# Side-chain preferences of a minibinder against a TetR/AcrR family regulator

The target was a TetR/AcrR family transcriptional regulator C-terminal domain-containing protein from Pseudomonadota, possibly one domain of it: VYNHFASKDELFTAILWQLFEASQALDIVPYDPARPLRDQLLVFAARKMRLLDDPGFIDLSRVAMAELVHTPERARAMMYKLAEKEEGLTGWIRAAQADGRLREGMPPAEAAQQLQAMLKAFAFWPQITFGQPPLSPAQQQQVMHDCVDMFLA

The starting design was an 82-residue minibinder: SDDDDRRYSSSIGQLSIIATILLELLDDDDVDPEAAIEVLDEVASNPEGFTFQELLELLKKATGGVDEDDLRAKLAAAIEKQ

A model of the two together, with the target as the first chain:
């Protein structure tokens, strides 16, 4: 009895952990004070776009979202655990702000969330919620350049 | 076409396929949960990817009482959808 309920939770936790590991596999290039911020952020954006263009990542994300919608209390607990593992973009932004090259109007974690949210609005959410096809390579280039330019504006 | 080939090399793509099938079968109580978690870890840890037959054997390790032809059909369908 106990194993039936715990086994679904354990399997789903393992799935969420693999999604997290895939995001961390995009490990961020360390902040380089000698290079233009735009060029460094485009590296981040290109890596994120490549992950979001992976059909396996989209499929696994859809599986995860379907379960999380049904179990919001568990989803919230798991999101807190995943949030403790800060993405490398937050660290990059913190370094750029501390170096005086990026404005300090927004805390680093919120700024990182902003850039990623802009990319996901075009390359993630329509694909998993509305079944839109993946962006073409030309669309990917346009989206990441526009989002990075807007972020730096 | 080349189901015995390792052309399914994306570990997250194969992970998605296996996870979907295991979650479907878990609702019918056909899945050994410890074996399923081990299979997920094994798939995620192999950057080279597995062949169709290897994925089928992994599914068989995680499931009890499920007909192999049914597993083969589920695996084939999941790969095609991707």
């Amino acid at each position: 009895v106990y194993n039936h309920f715990a086994s679904k939770d354990e399997l789903f936790t393992a799935i969420l952990w693999q999604l997290f590991e895939a995001s961390q596999a995009l490990d961020i290039v360390p902040y380089d004070p000698a290079r233009p911020l735009r060029d460094q952020l485009l590296v981040f954006a290109a890596r994120k776009m490549r992950l979001l263009d992976d059909p396996g990542f989209i499929d696994l994300s859809r599986v995860a979202m379907a379960e999380l919608v049904h179990t919001p209390e568990r989803a919230r607990a798991m999101m807190y655990k995943l949030a403790e593992k800060e993405e490398g973009l937050t660290g990059w932004i913190r370094a750029a702000q501390a170096d005086g090259r990026l404005r300090e109007g927004m805390p680093p974690a919120e700024a990182a969330q902003q850039l990623q949210a802009m990319l996901k609005a075009f390359a993630f959410w329509p694909q998993i919620t509305f079944g839109q096809p993946p962006l073409s390579p030309a669309q990917q280039q346009q989206v990441m350049h526009d989002c990075v330019d807007m972020f730096l504006a | 076409s080349d189901d015995d080939d390792r052309r399914y090399s994306s570990s997250i793509g194969q992970l998605s396929i296996i996870a979907t099938i295991l979650l479907e079968l878990l609702d019918d109580d056909d899945v050994d949960p410890e074996a399923a978690i081990e299979v997920l870890d094994e798939v995620a840890s192999n950057p080279e990817g597995f062949t169709f037959q290897e994925l089928l054997e992994l599914l068989k390790k995680a499931t009890g009482g499920v007909d192999e032809d049914d597993l083969r059909a589920k695996l084939a369908a999941a790969i095609e959808k991707q």

The site was largely helical, with a hydrophobic surface formed by target L11, I15, F57 and L60 and bordered by polar residues. Binder helix 1 ran across it, from I12 near target F57 to D27 at target K8. Binder helix 2 lay alongside, against target S7, E10, L11 and Q18.

All structures and effects on binding were computed rather than measured. Each trial mutated the parent, the best design up to that point. Below, residues belong to the binder unless marked as the target's.

## 1. I12L/A19S

Binding to the target under I12L/A19S was predicted to improve. In helix 1, L12 kept isoleucine's contacts with target G56 and F57 but exchanged target D54 and L60 for target A22. S19 rested against target I15 as alanine had, while A44 lost contact with target Q18. Leucine, which branches farther from the backbone, may have fitted this hydrophobic patch better, but neither mutation was isolated. Both were carried forward.

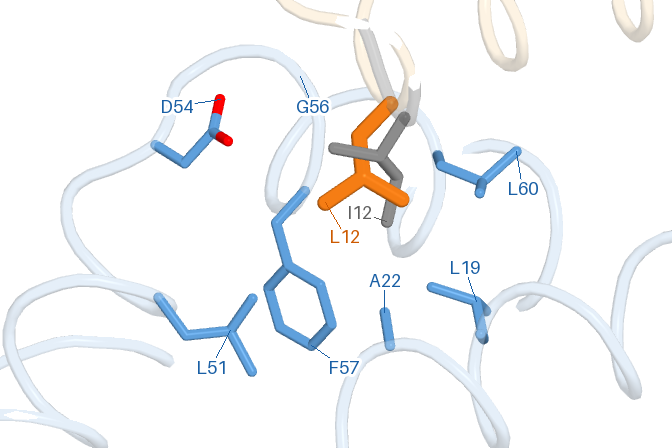
I12L near target A22, G56 and F57, with the old side chain gray, the new one orange and target residues blue. These views use one predicted model apiece and draw its polar contacts as dashes; the discussion ignores those that don't recur across predictions.

## 2. S19I/D29W

S19I/D29W was tried, and modelled binding dropped sharply. In the parent, S19 met target I15 and the loop residue D29 grazed target Y2. The mutant could not be placed reliably on the target, so this trial could not show which larger side chain was responsible. The parent was retained.

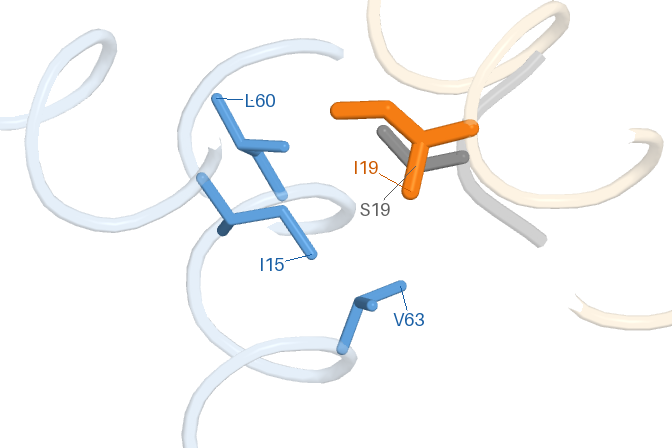
S19I beside target I15, L60 and V63.

## 3. D27L

For D27L, predicted affinity was down. This helix 1 aspartate had formed a salt bridge with target K8 in the starting design, but neither the parent's D27 nor the new leucine held a consistent contact. Losing a negative charge near the lysine may have mattered, although the contacts did not establish this. D27 was kept.

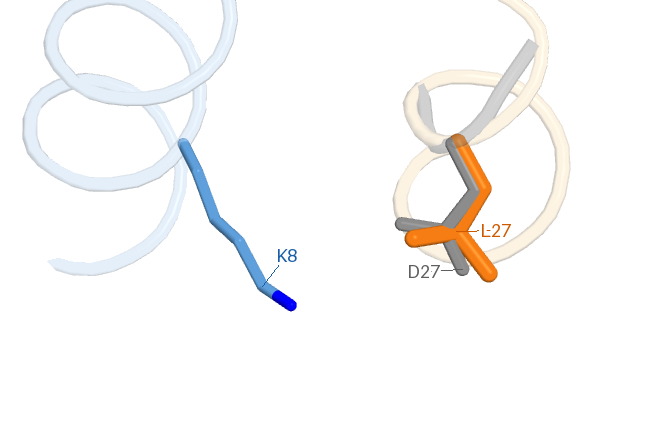
D27L beside target K8.

## 4. S19I

Binding under S19I alone was predicted to be severely impaired. Serine had lain against target I15, whereas isoleucine again left no dependable model of the complex, this time without D29W. The likely inference was that helix 1 passed too close to the target here to admit a larger, β-branched side chain. Serine stayed.

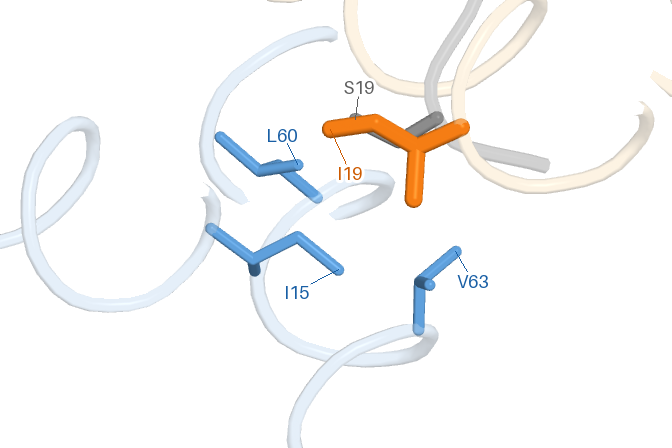
S19I among target I15, L60 and V63.

## 5. S16K/L40Y

When S16K/L40Y was tried, computed binding fell steeply. The parent's S16, in helix 1, touched target D59 and L60, and L40, in helix 2, touched target A14. No reliable arrangement emerged for the mutant. Either the long lysine or the aromatic ring could have crowded the interface, and both were discarded.

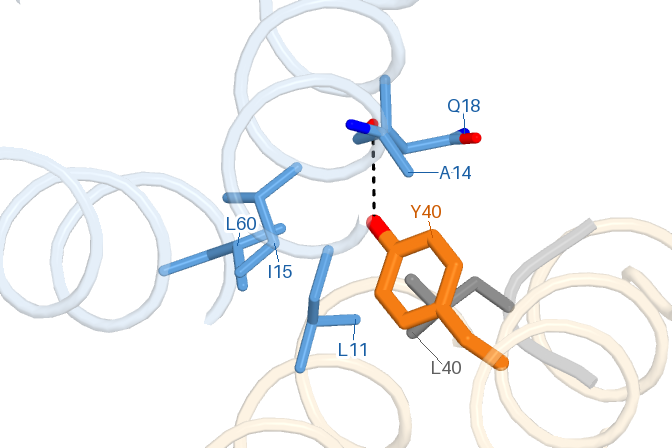
L40Y near target L11, A14, I15 and Q18.

## 6. G13A/S16A

For G13A/S16A, predicted affinity was essentially flat. In helix 1, A13 only brushed target G56, as glycine had, and A16 retained serine's contacts with target D59 and L60. The hydroxyl at position 16 therefore appeared dispensable, but without a gain the parent was unchanged.

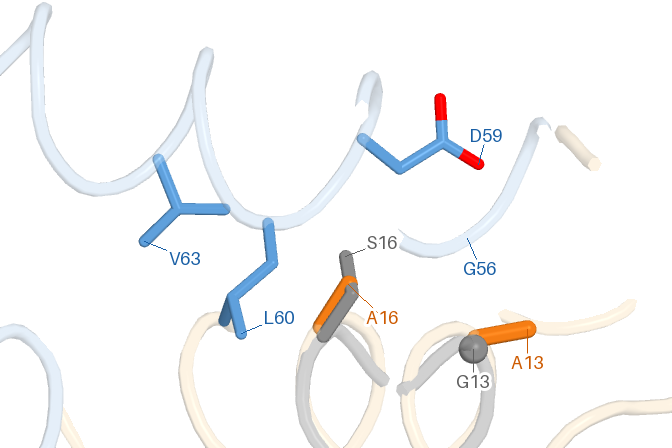
S16A and G13A with target G56, D59, L60 and V63.

## 7. G13S/L15E

Binding under G13S/L15E was predicted to be impaired. In helix 1, L15 had contacted target Q18 and L60; glutamate kept only the former, and S13 made no lasting contact. The binder shifted, with L23 leaving target L11 for target F12 and V63. A charge beside a hydrophobic surface was a plausible cause, though G13S could have contributed. Neither was adopted.

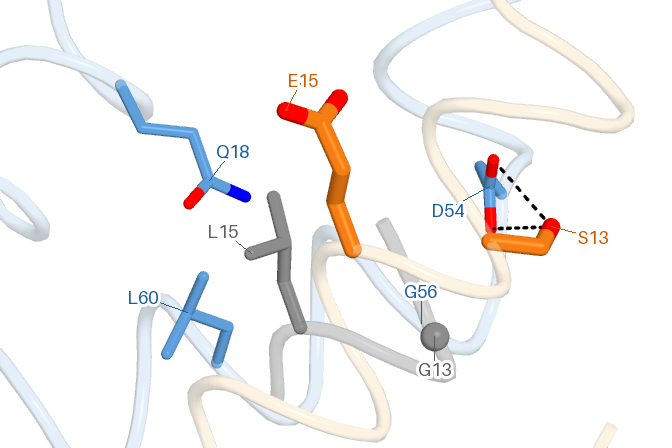
L15E and G13S with target Q18, G56 and L60.

## 8. S19V/A44N

S19V/A44N was tried, and binding dropped greatly in the model. S19 had met target I15, and A44, in helix 2, had lightly touched target Q18; the mutant had no trustworthy placement. Valine is β-branched like isoleucine, so crowding at position 19 again fitted the result, although A44N could not be excluded. The parent stood.

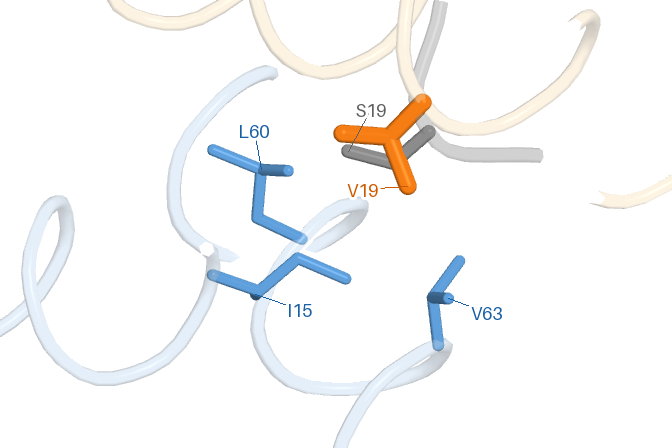
S19V beside target I15, L60 and V63.

## 9. S16F/L23Y

With S16F/L23Y, predicted affinity went down. F16 added target V63 to serine's contacts, while Y23, farther along helix 1, kept target L11 but traded target I15 for target K8 and E67. Helix 2 regained target Q18 through A44, but P33 lost target S7 and I37 lost target E10. The rings may have gained their contacts at the expense of the neighbouring helix, and were not retained.

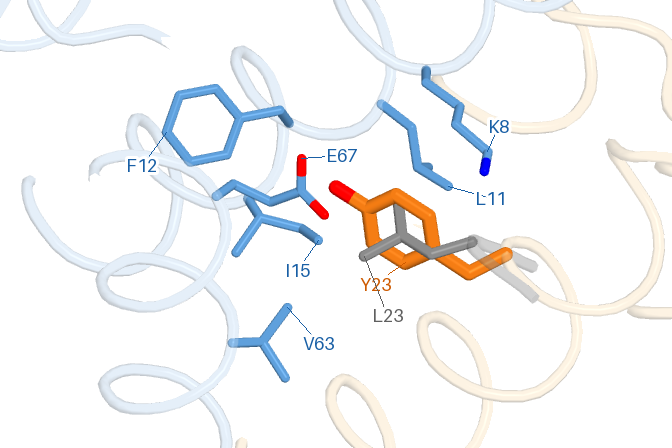
L23Y near target K8, L11, I15 and E67.

## 10. P33T

Binding under P33T was predicted to improve. Proline, early in helix 2, had contacted target S7, and threonine reached both target S7 and E10. Its hydroxyl may have suited this polar edge, and it also restored the backbone NH that proline lacks. P33T joined I12L/A19S in the parent.

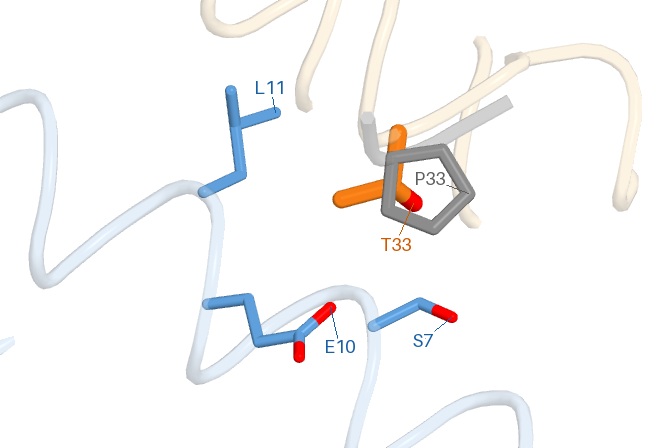
P33T with target S7, E10 and L11.

## 11. A44Q

A44Q was tried, and modelled binding fell. Glutamine packed against target Q18, which alanine had scarcely reached. The added contact may not have repaid the cost of immobilizing and partly desolvating a flexible polar side chain. Alanine was kept.

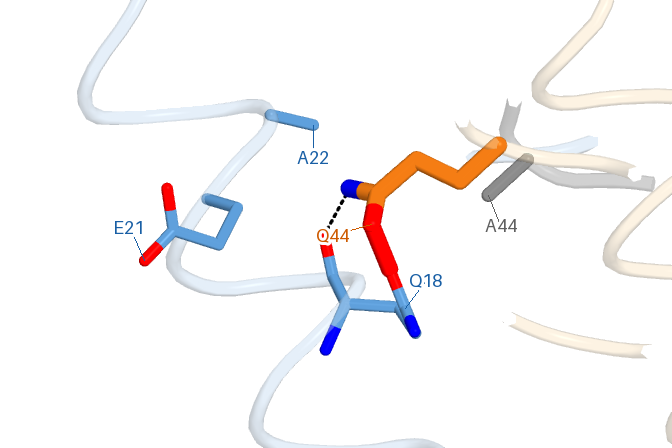
A44Q near target Q18, E21 and A22.

## 12. S16A/D29G

For S16A/D29G, predicted affinity was up. A16 preserved the contacts with target D59 and L60, whereas G29 gave up the packing and hydrogen bond that D29 made with target H4 in this parent. T33 also lost target E10, so the contacts did not explain the gain. Alanine may have stabilized the helix, or glycine relaxed the loop; the neutral result of G13A/S16A hinted at the latter without isolating it. Both mutations entered the parent.

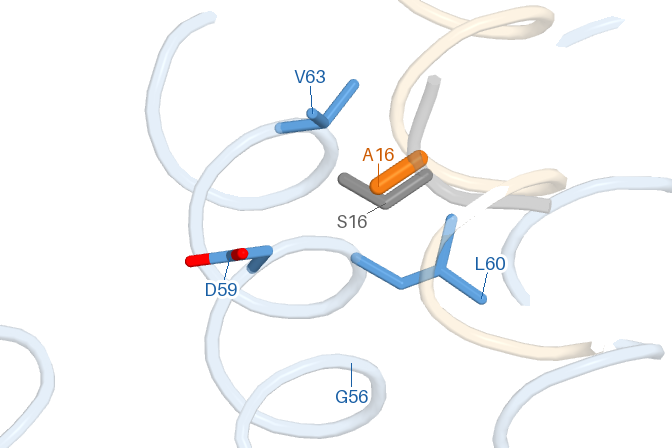
S16A with target G56, D59, L60 and V63.

## 13. S9R/A16K

Binding under S9R/A16K was predicted to be greatly impaired. Position 9, in helix 1, had no stable contact before or after. Unlike alanine, K16 missed target D59, reached target G56 and formed a salt bridge with target D54. The binder shifted, separating L12 from target G56 and F57, and L15 from target L60. Consistent with trial 5, lysine may have been too long for this position, although it was never tested alone. The pair was rejected.

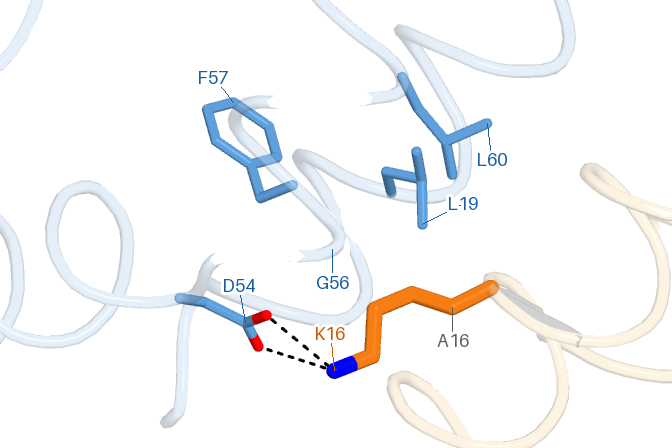
A16K near target D54, G56 and L60, with the old binder laid onto the new pose.

## 14. L12I/T33P

The double reversion L12I/T33P was tried, and computed binding dropped sharply. I12 kept target A22 and F57 but exchanged target G56 for target L60, while P33 kept target S7 and added target Y2. The loss agreed with the preference for threonine in trial 10, leaving the share due to position 12 uncertain. L12 and T33 remained.

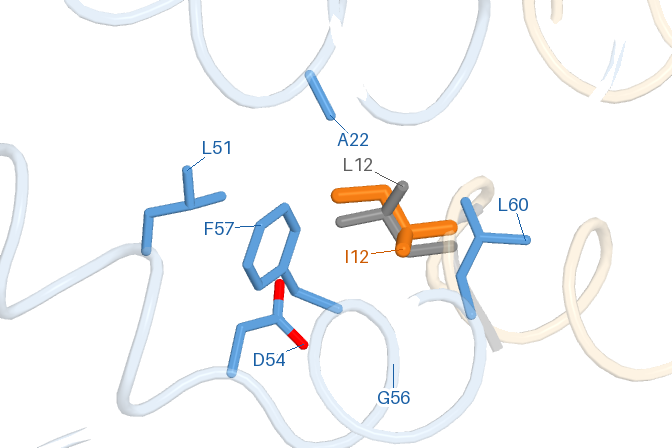
L12I among target A22, G56, F57 and L60.

## 15. G13L/L15F

With G13L/L15F, predicted affinity was far lower. L13 lay against target P55 and G56, where glycine had made little contact, and F15 added target I15 to leucine's partners. Despite further gains by L12 and T33, A16 lost target D59, and both I37 and L40 lost target A14. The combined bulk may have disturbed the seating of the helices. The parent was kept.

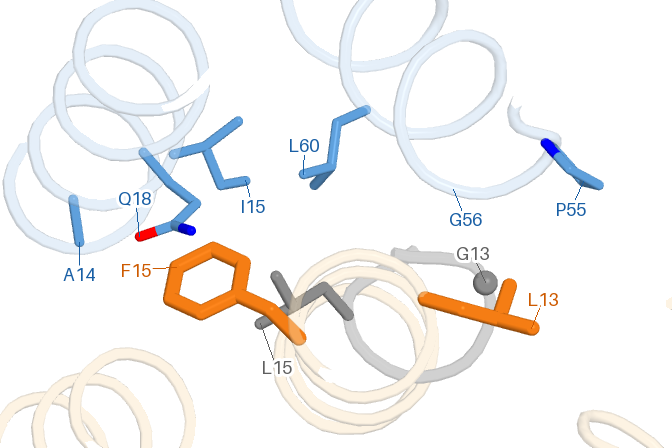
L15F and G13L with target I15, Q18, P55, G56 and L60.

## 16. L15A

Binding under L15A was predicted to be roughly preserved. Alanine lost target Q18 and only skimmed target L60, but L23 gained target K8, and L26 gained target H4 and L11. These contacts farther along helix 1 may have compensated for the smaller side chain. The mutation was not carried forward.

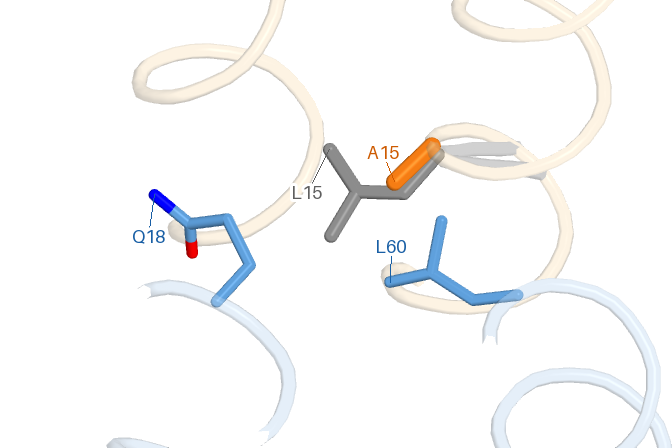
L15A beside target Q18 and L60.

## 17. L15A/A36Q

L15A/A36Q was tried, and modelled binding fell steeply. A15 retained target L60 but not target Q18, and position 36, in helix 2, grazed target L11 as either residue. L23 lost target I15, although helix 1 gained contacts with target K8 and L11. Because L15A alone had been tolerated, the result implicated A36Q, at least in this combination, though its own contacts offered no explanation. Neither mutation was kept.

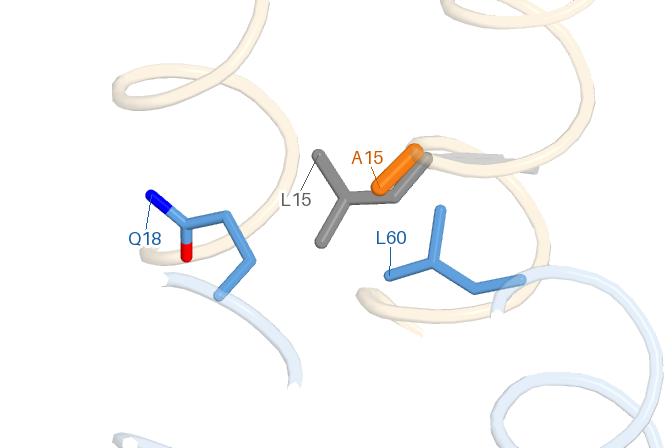
L15A with target Q18 and L60.

## The final design and the target's preferences

The best design came from trial 12 and carried I12L/S16A/A19S/D29G/P33T: SDDDDRRYSSSLGQLAIISTILLELLDDGDVDTEAAIEVLDEVASNPEGFTFQELLELLKKATGGVDEDDLRAKLAAAIEKQ

Its predicted binding was far better than that of the starting design, and its interface was modelled with moderate confidence.

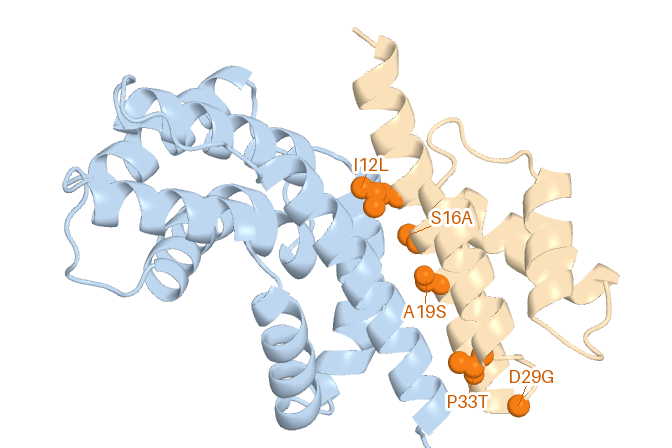
The whole final complex, with the target pale blue, the binder pale orange and side chains that differ from the start as orange spheres.

The predictions favored an interface carried by aliphatic side chains: L12 against target A22, G56 and F57, L23 against target L11 and I15, and I37 and L40 against target A14. L15 covered target Q18 and L60, although alanine could replace it. At the margins, L26 met target S7 and K8, D27 formed a salt bridge with target K8, and D41 hydrogen-bonded to target Q18. Aspartate was preferred to leucine at position 27, and threonine to proline at position 33, beside target S7.

The predictions also favored small residues where helix 1 faced target L60 and I15, namely A16 and S19, together with alanine at positions 36 and 44 and, alongside A16, glycine at loop position 29. They argued most directly against isoleucine at 19 and glutamine at 44. From paired mutations only, they also discouraged valine at 19, lysine at 16, glutamate at 15, leucine at 13, glutamine at 36, and aromatic rings at 15, 16, 23 and 40. Overall, they favored compact side chains over larger ones that reached more of the target.